Tuning a minibinder against a bacterial cyclodiphosphate synthase

An aspartate sits on a loop of the bacterial enzyme 2-C-methyl-D-erythritol 2,4-cyclodiphosphate synthase, offering a negative charge to anything that approaches. It belongs to a site that also takes in the end of a helix, some strand residues and the enzyme's C-terminal tail. This enzyme is our target, and the binder is a 64-residue minibinder that meets it with its second and third helices.

Target sequence: MIRIGNGYDLHRLVEGRKLILGGVKIEHTVGLLGHSDADVLTHSIMDALLGALSLGDIGHYFPPTDPQWAGADSIKLLKEVYKLVGDRGWCVVNMDNVIVAERPKLKPHLPAMIDSLARAMDINPDQISIKATTNEKLDAIGREEAICAYTVVLLESIND

Starting binder sequence: DRELMREVMETIREVKEAGIPPILKVLTLMRISREFRSKGDLENARAVKELAKAYFAIHQKLNQ

A model of the two together, with the target as the first chain:
């Protein structure tokens, strides 16, 4: 048996925040705003995993109103979400990700994001694809006011 | 590949001996099974997957 899920997340860029994507800190003049570390890629992956099992989204499991999650490391949350997926009898086949950002250039950092995510989930790096593209200077992302991420994930049943 | 097989068997032994919950063993063994499958070693891929299923059955029993 197989199941598909998708995720989408967007965070505003602001001064005074670190830019963390896929668990990788990237040197930049601005970073992503949120209650956690605002790792938009890792959040999109968690939403895809939860959506694949009809379990809602990360807001259900890690409410932004709960102070225990303030400043939380999104990679640690991803480990908990994937353990939940395993508990339900499912594991990842593959995932495909798009990050939409004008700046900074993300291509040099994609391998480190893949390694970070693969280690967190204990899966092979070849199960993770990450692509980066701009928004062609259109809309809020094109004005460098936000970064978003999209994820599609394929799960398979452990017992098949 | 003899070197890959040795590393994988060593990892399997470490997983069996680790003091971690069975569900984490399951996820690691599913990754290892996929590694064998990607290399065309279907016999070892199946054997490792059966080990993962055994740990999953233990996990389900512990959560009853």
């Amino acid at each position: 048996m197989i199941r598909i899920g998708n995720g989408y997340d967007l965070h505003r860029l602001v001064e005074g925040r670190k830019l963390i994507l896929g668990g990788v800190k990237i040197e930049h003049t601005v970073g992503l705003l949120g209650h956690s570390d605002a790792d938009v890629l890792t959040h999109s992956i968690m939403d895809a995993l939860l959506g694949a099992l009809s379990l809602g989204d990360i807001g259900h499991y890690f409410p932004p109103t709960d102070p225990q999650w303030a400043g939380a490391d999104s990679i640690k949350l991803l480990k908990e979400v994937y353990k939940l997926v395993g508990d339900r009898g499912w594991c990842v086949v593959n995932m495909d990700n798009v990050i939409v950002a004008e700046r900074p250039k993300l291509k040099p950092h994609l391998p480190a994001m893949i390694d970070s995510l693969a280690r967190a989930m204990d899966i092979n790096p070849d199960q993770i694809s990450i692509k980066a593209t701009t928004n062609e200077k259109l809309d809020a992302i094109g004005r460098e006011e936000a970064i978003c991420a999209y994820t599609v994930v394929l799960l398979e049943s452990i017992n098949d | 590949d003899r070197e890959l097989m040795r590393e994988v068997m060593e990892t399997i032994r470490e997983v069996k001996e680790a003091g971690i919950p069975p569900i984490l063993k399951v996820l690691t063994l599913m990754r290892i099974s996929r590694e064998f499958r990607s290399k065309g070693d279907l016999e070892n891929a199946r054997a490792v997957k059966e080990l993962a299923k055994a740990y999953f059955a233990i996990h389900q029993k512990l959560n009853q």

All structures and binding outcomes here are computed, and none has been measured. Each mutant is compared with its parent, the best design up to that point.

Is the binder predicted to bind better with I to L at position 23? Prediction: no, far worse. In helix 2, I23 rests against K83, G86 and D87 of the target helix. Leucine still reaches G86 and D87 but loses K83. The two side chains are equal in size and both greasy, so the position of the branch probably matters here. The parent keeps I23.

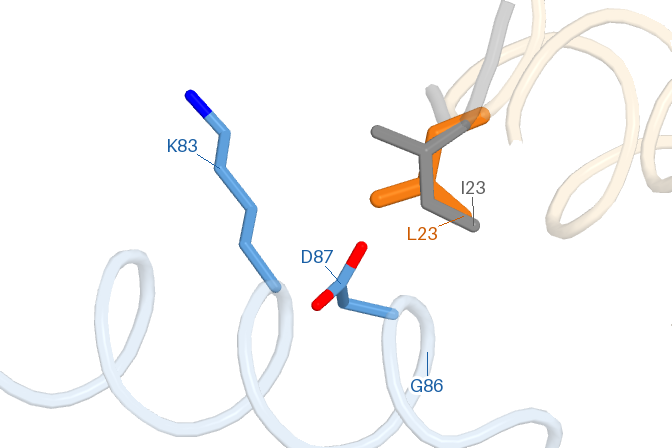
I to L at position 23, with the old side chain in gray, the new one in orange and target residues K83, G86 and D87 in blue. Here and below, any dashes link polar atoms that lie close in one sampled model; the text follows the consensus of the predictions, so the two can differ.

Is the mutant with M to K at position 9 an improvement over the parent? Prediction: no, it is on par. This position lies in helix 1, where neither side chain makes lasting contact with the target, which may be why the added charge is tolerated. The mutation is not kept.

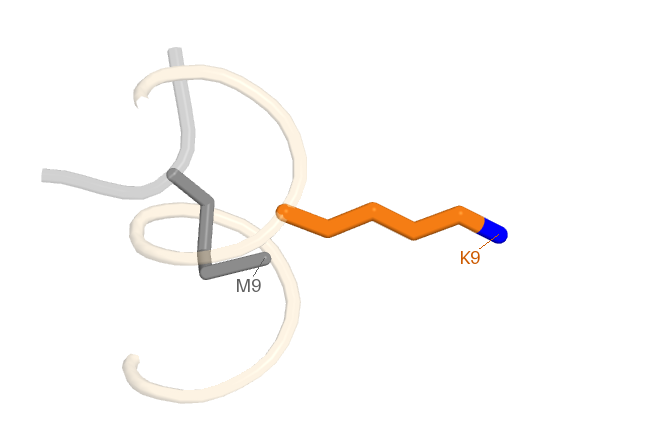
M to K at position 9, with no target residue near enough to draw.

Would F to A at position 56 tighten or loosen the modelled grip? Prediction: loosen it. From helix 3, the phenylalanine ring lies against the target's loop residues G89, I158 and N159. Alanine holds none of these contacts, presumably because a methyl group cannot span the gap. F56 stays.

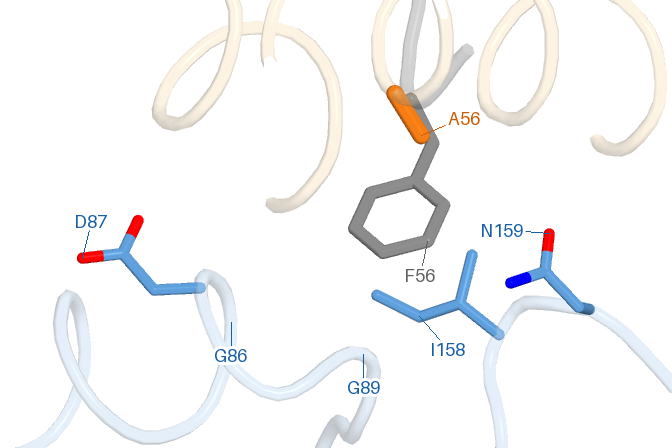
F to A at position 56, beside target residues G86, D87, G89, I158 and N159.

Does I to K at position 23 improve, impair or maintain predicted binding? Prediction: it likely impairs it greatly. The parent's isoleucine sits against the target helix, but the lysine mutant cannot be placed reliably on the target, so its contacts are unknown. A flexible, charged chain may be a poor substitute for a compact hydrophobic one. The parent stands.

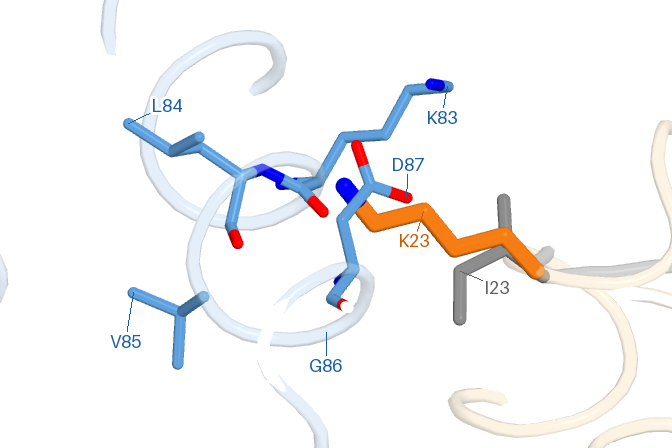
I to K at position 23, overlaid on the parent's pose, with target residues K83 through D87.

Could V to A at position 26 boost the expected affinity? Prediction: no, it likely reduces it. V26 in helix 2 touches I158 in the target's tail, and alanine gives up that hydrophobic contact. The binder's I23 also slips off target K83 and D87. New contacts from binder L27 to target G86 and from binder E35 to target N124 apparently do not compensate, and V26 remains.

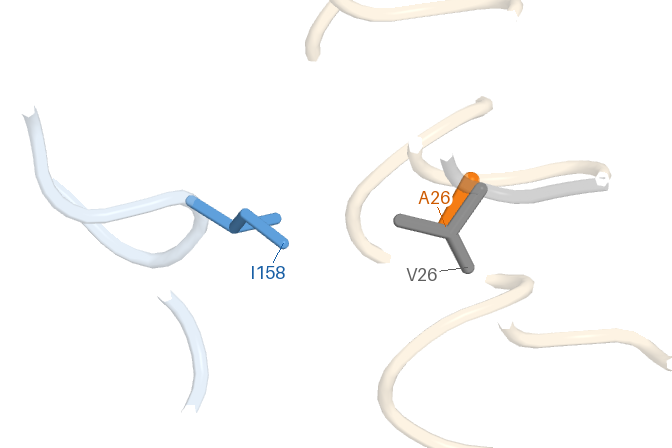
V to A at position 26, next to target I158.

Does the binder do better with T to R at position 28? Prediction: yes, better. The threonine in helix 2 hydrogen bonds to the target's loop aspartate, D122. Arginine still leans on D122 and now forms a salt bridge, a plausible source of the gain. Nearby, binder L27 picks up target G86 and C91, while target N124 trades packing against binder R31 and E35 for a hydrogen bond with E35. This mutant becomes the parent.

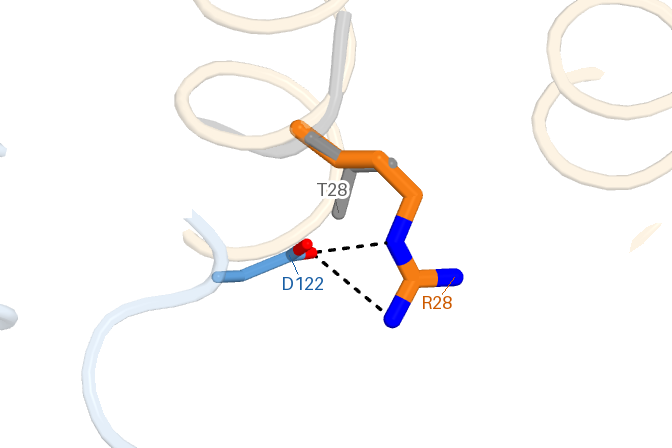
T to R at position 28, next to target D122.

Is R to E at position 31 an improvement over this parent? Prediction: no, it is a step backward. R31, a helical turn from R28, also makes a salt bridge with target D122. Glutamate stays against target I123 and hydrogen bonds to target Q127, but its bridge is gone, and R28 packs less closely with D122. Like charges probably sit poorly together here, even though binder K49 gains a salt bridge with target D160. R31 is retained.

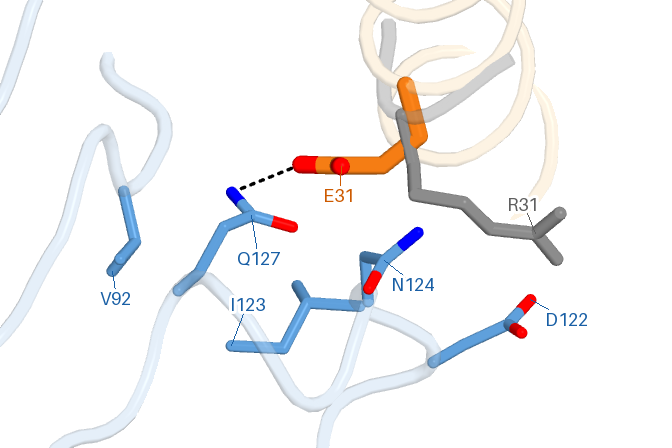
R to E at position 31, among target residues V92, D122, I123, N124 and Q127.

Would H to V at position 59 tighten or loosen the computed hold? Prediction: neither, likely. The histidine in helix 3 hydrogen bonds to target D87, while valine finds no regular partner. That bond seems to contribute little, perhaps because water can replace it. The parent is unchanged.

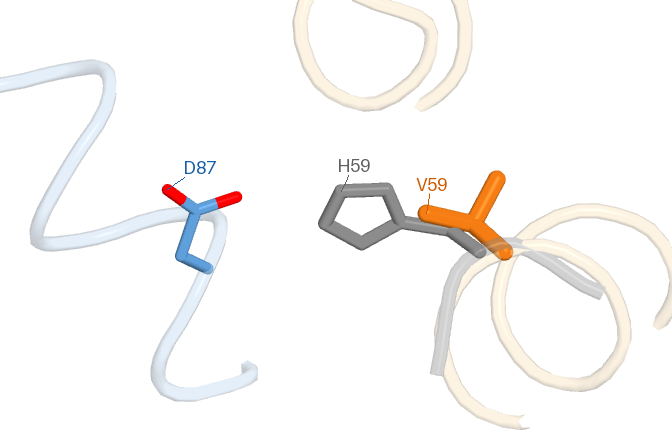
H to V at position 59, near target D87.

Should we expect R to Y at position 34 to improve, impair or maintain binding? Prediction: it likely maintains it. From helix 2, arginine makes a salt bridge with target E156, hydrogen bonds to the backbone of target V92 and touches target Q127. Tyrosine instead lies against the target's N124, D126 and Q127, hydrogen bonding to D126. The trade looks roughly even, and R34 stays.

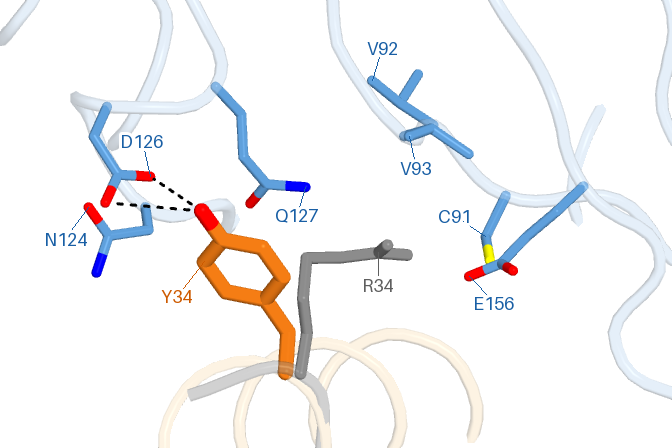
R to Y at position 34, with target residues including V92, N124, D126, Q127 and E156.

Could Q to M at position 60 raise the predicted affinity? Prediction: no, it likely lowers it. Near the end of helix 3, glutamine only grazes target N159, and methionine only grazes target D87. Such faint contacts do not explain the loss. The mutation is dropped.

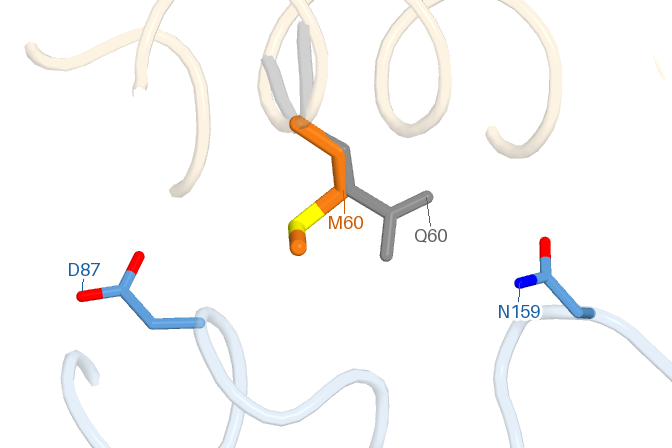
Q to M at position 60, with target residues D87 and N159.

Is modelled binding better with R to Y at position 28? Prediction: no, far worse. Tyrosine removes the positive charge that pairs with target D122 and puts a bulky ring in its place. Either change could be responsible, but the mutant has no trustworthy placement on the target from which to judge. R28 is kept.

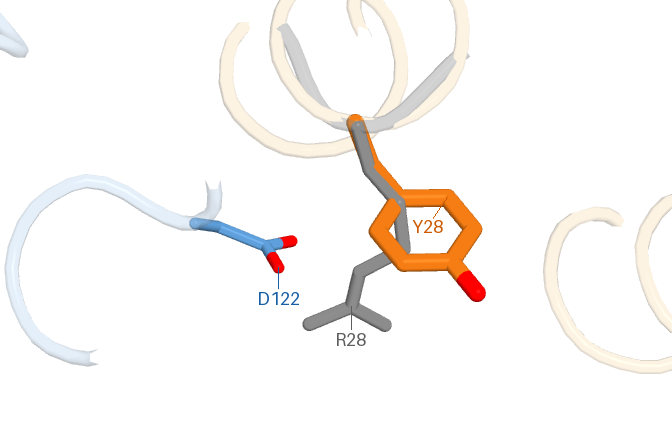
R to Y at position 28, with target D122.

Does the mutant with R to E at position 37 improve on the parent? Prediction: no, it falls behind. Neither side chain at this helix 2 position touches the target consistently, and binder R31 and E35 even regain packing with target N124, so the contacts offer no clear cause. Longer-range repulsion from an acidic site is one possibility. The parent keeps R37.

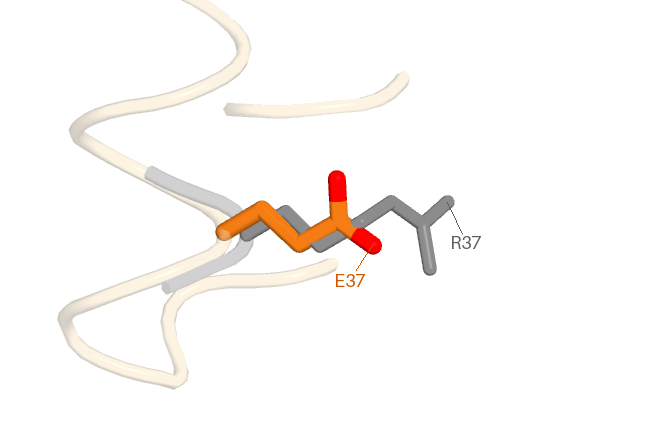
R to E at position 37, with no target residue close enough to show.

With R28 in the parent, would I to K at position 23 tighten or loosen the predicted grip? Prediction: loosen it, by a lot. Lysine keeps none of isoleucine's contacts with target K83, G86 and D87, and binder H59 loses its hydrogen bond to D87. Lost packing, perhaps with repulsion from target K83, is the likely cost. I23 stays.

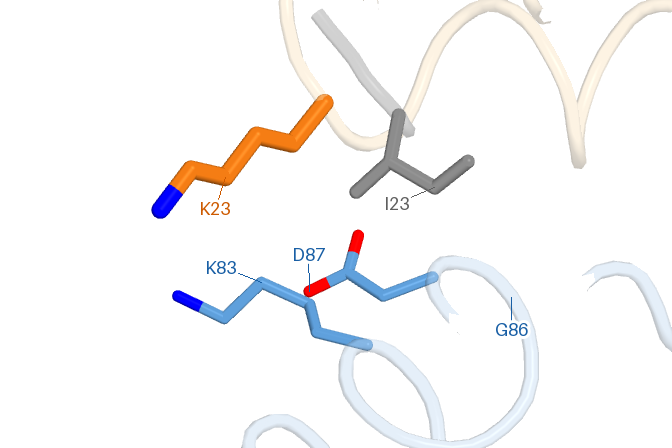
I to K at position 23, beside target residues K83, G86 and D87.

Does M to I at position 30 improve, impair or maintain computed binding? Prediction: it likely improves it. Both side chains reach from helix 2 to target C91 and I158. Elsewhere, binder R34 lets go of target Q127 and binder K53 of target I158, so the contacts alone do not account for the gain. The stiffer, branched isoleucine may fill the same space while giving up less freedom of movement. This mutant becomes the parent.

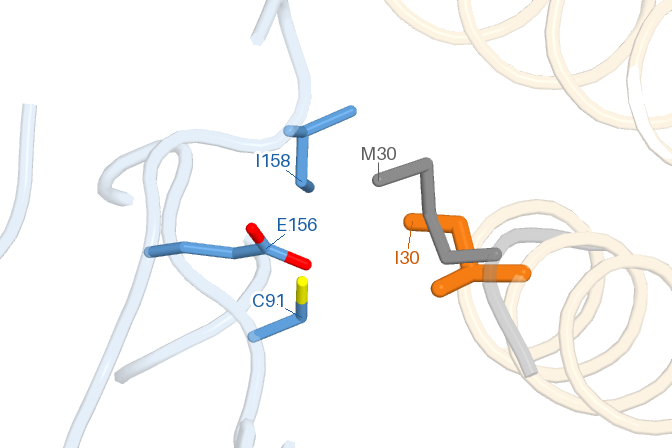
M to I at position 30, with target residues C91, E156 and I158.

With I30 in place, could R to Y at position 34 boost the expected affinity? Prediction: no, it likely reduces it. Tyrosine again exchanges the bonds to target V92 and E156 for contacts with target N124, D126 and Q127. The same trade is neutral when the binder has M30, which suggests that its value depends on the neighbor one turn away. R34 remains.

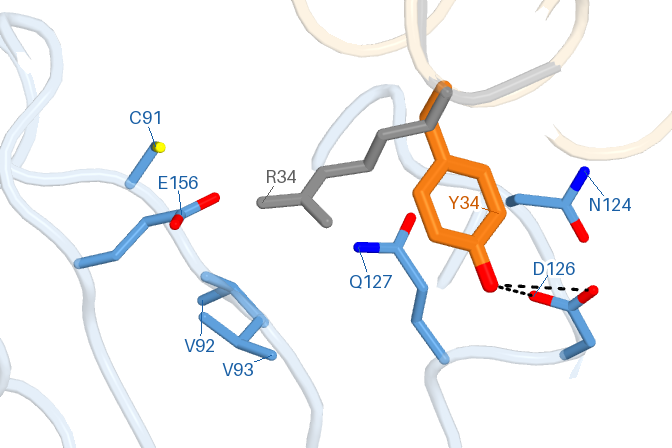
R to Y at position 34, among target residues C91, V92, V93, N124, D126, Q127 and E156.

Is the binder expected to bind better with R to T at position 28? Prediction: no, far worse. Restoring threonine replaces the salt bridge and packing at target D122 with a hydrogen bond, and binder L27 loses target G86. With threonine and tyrosine both trailing arginine, this position seems to call for a long, positively charged side chain. The parent keeps R28.

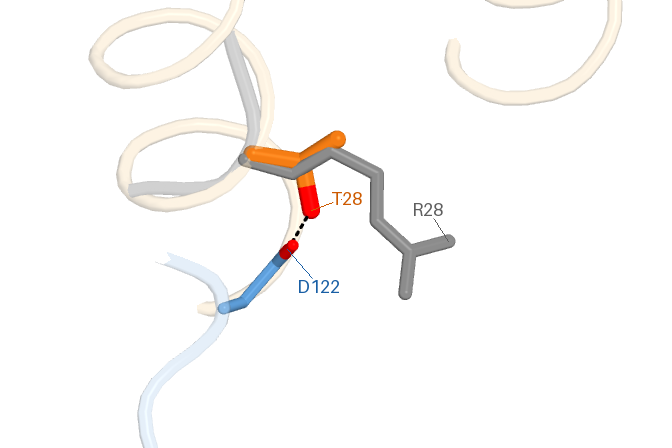
R to T at position 28, next to target D122.

The best design overall carries T to R at position 28 and M to I at position 30. It is predicted to bind far better than the starting binder, and its interface is modelled with confidence.

Final binder sequence: DRELMREVMETIREVKEAGIPPILKVLRLIRISREFRSKGDLENARAVKELAKAYFAIHQKLNQ

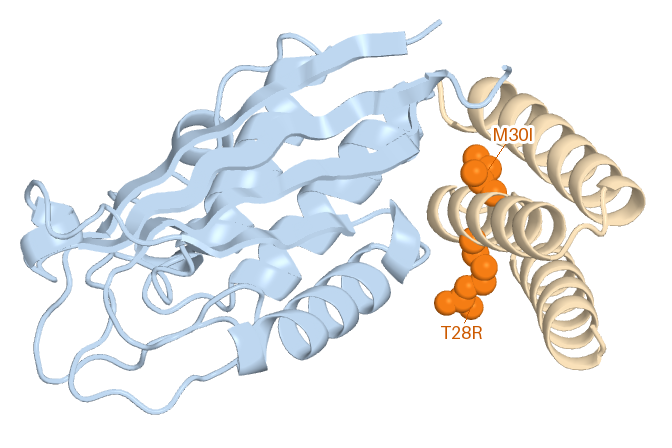
The whole final complex, with the target in pale blue, the binder in pale orange and the changed side chains, R28 and I30, as orange spheres.

For this target, the predictions favor close hydrophobic packing alongside positive charge. The packing comes from the binder's I23 and L27 on the target helix, V26 on target I158, I30 on target C91 and I158, and F56 on target G89 and I158. Isoleucine is the preferred residue among those tried at positions 23 and 30, and positions 26 and 56 need more bulk than alanine. The charge comes from binder R28 and R31, which pair with target D122, and R34, which pairs with target E156. Binder positions 9 and 59 each tolerate the one substitution tried.

The predictions argue against leucine or lysine at position 23, threonine or tyrosine at 28, glutamate at 31 or 37, methionine at 60, and tyrosine at 34 once I30 is present. They favor a second helix that lays well-fitting nonpolar side chains against the target's helix, strand and tail, and reaches its nearby acidic residues with arginines.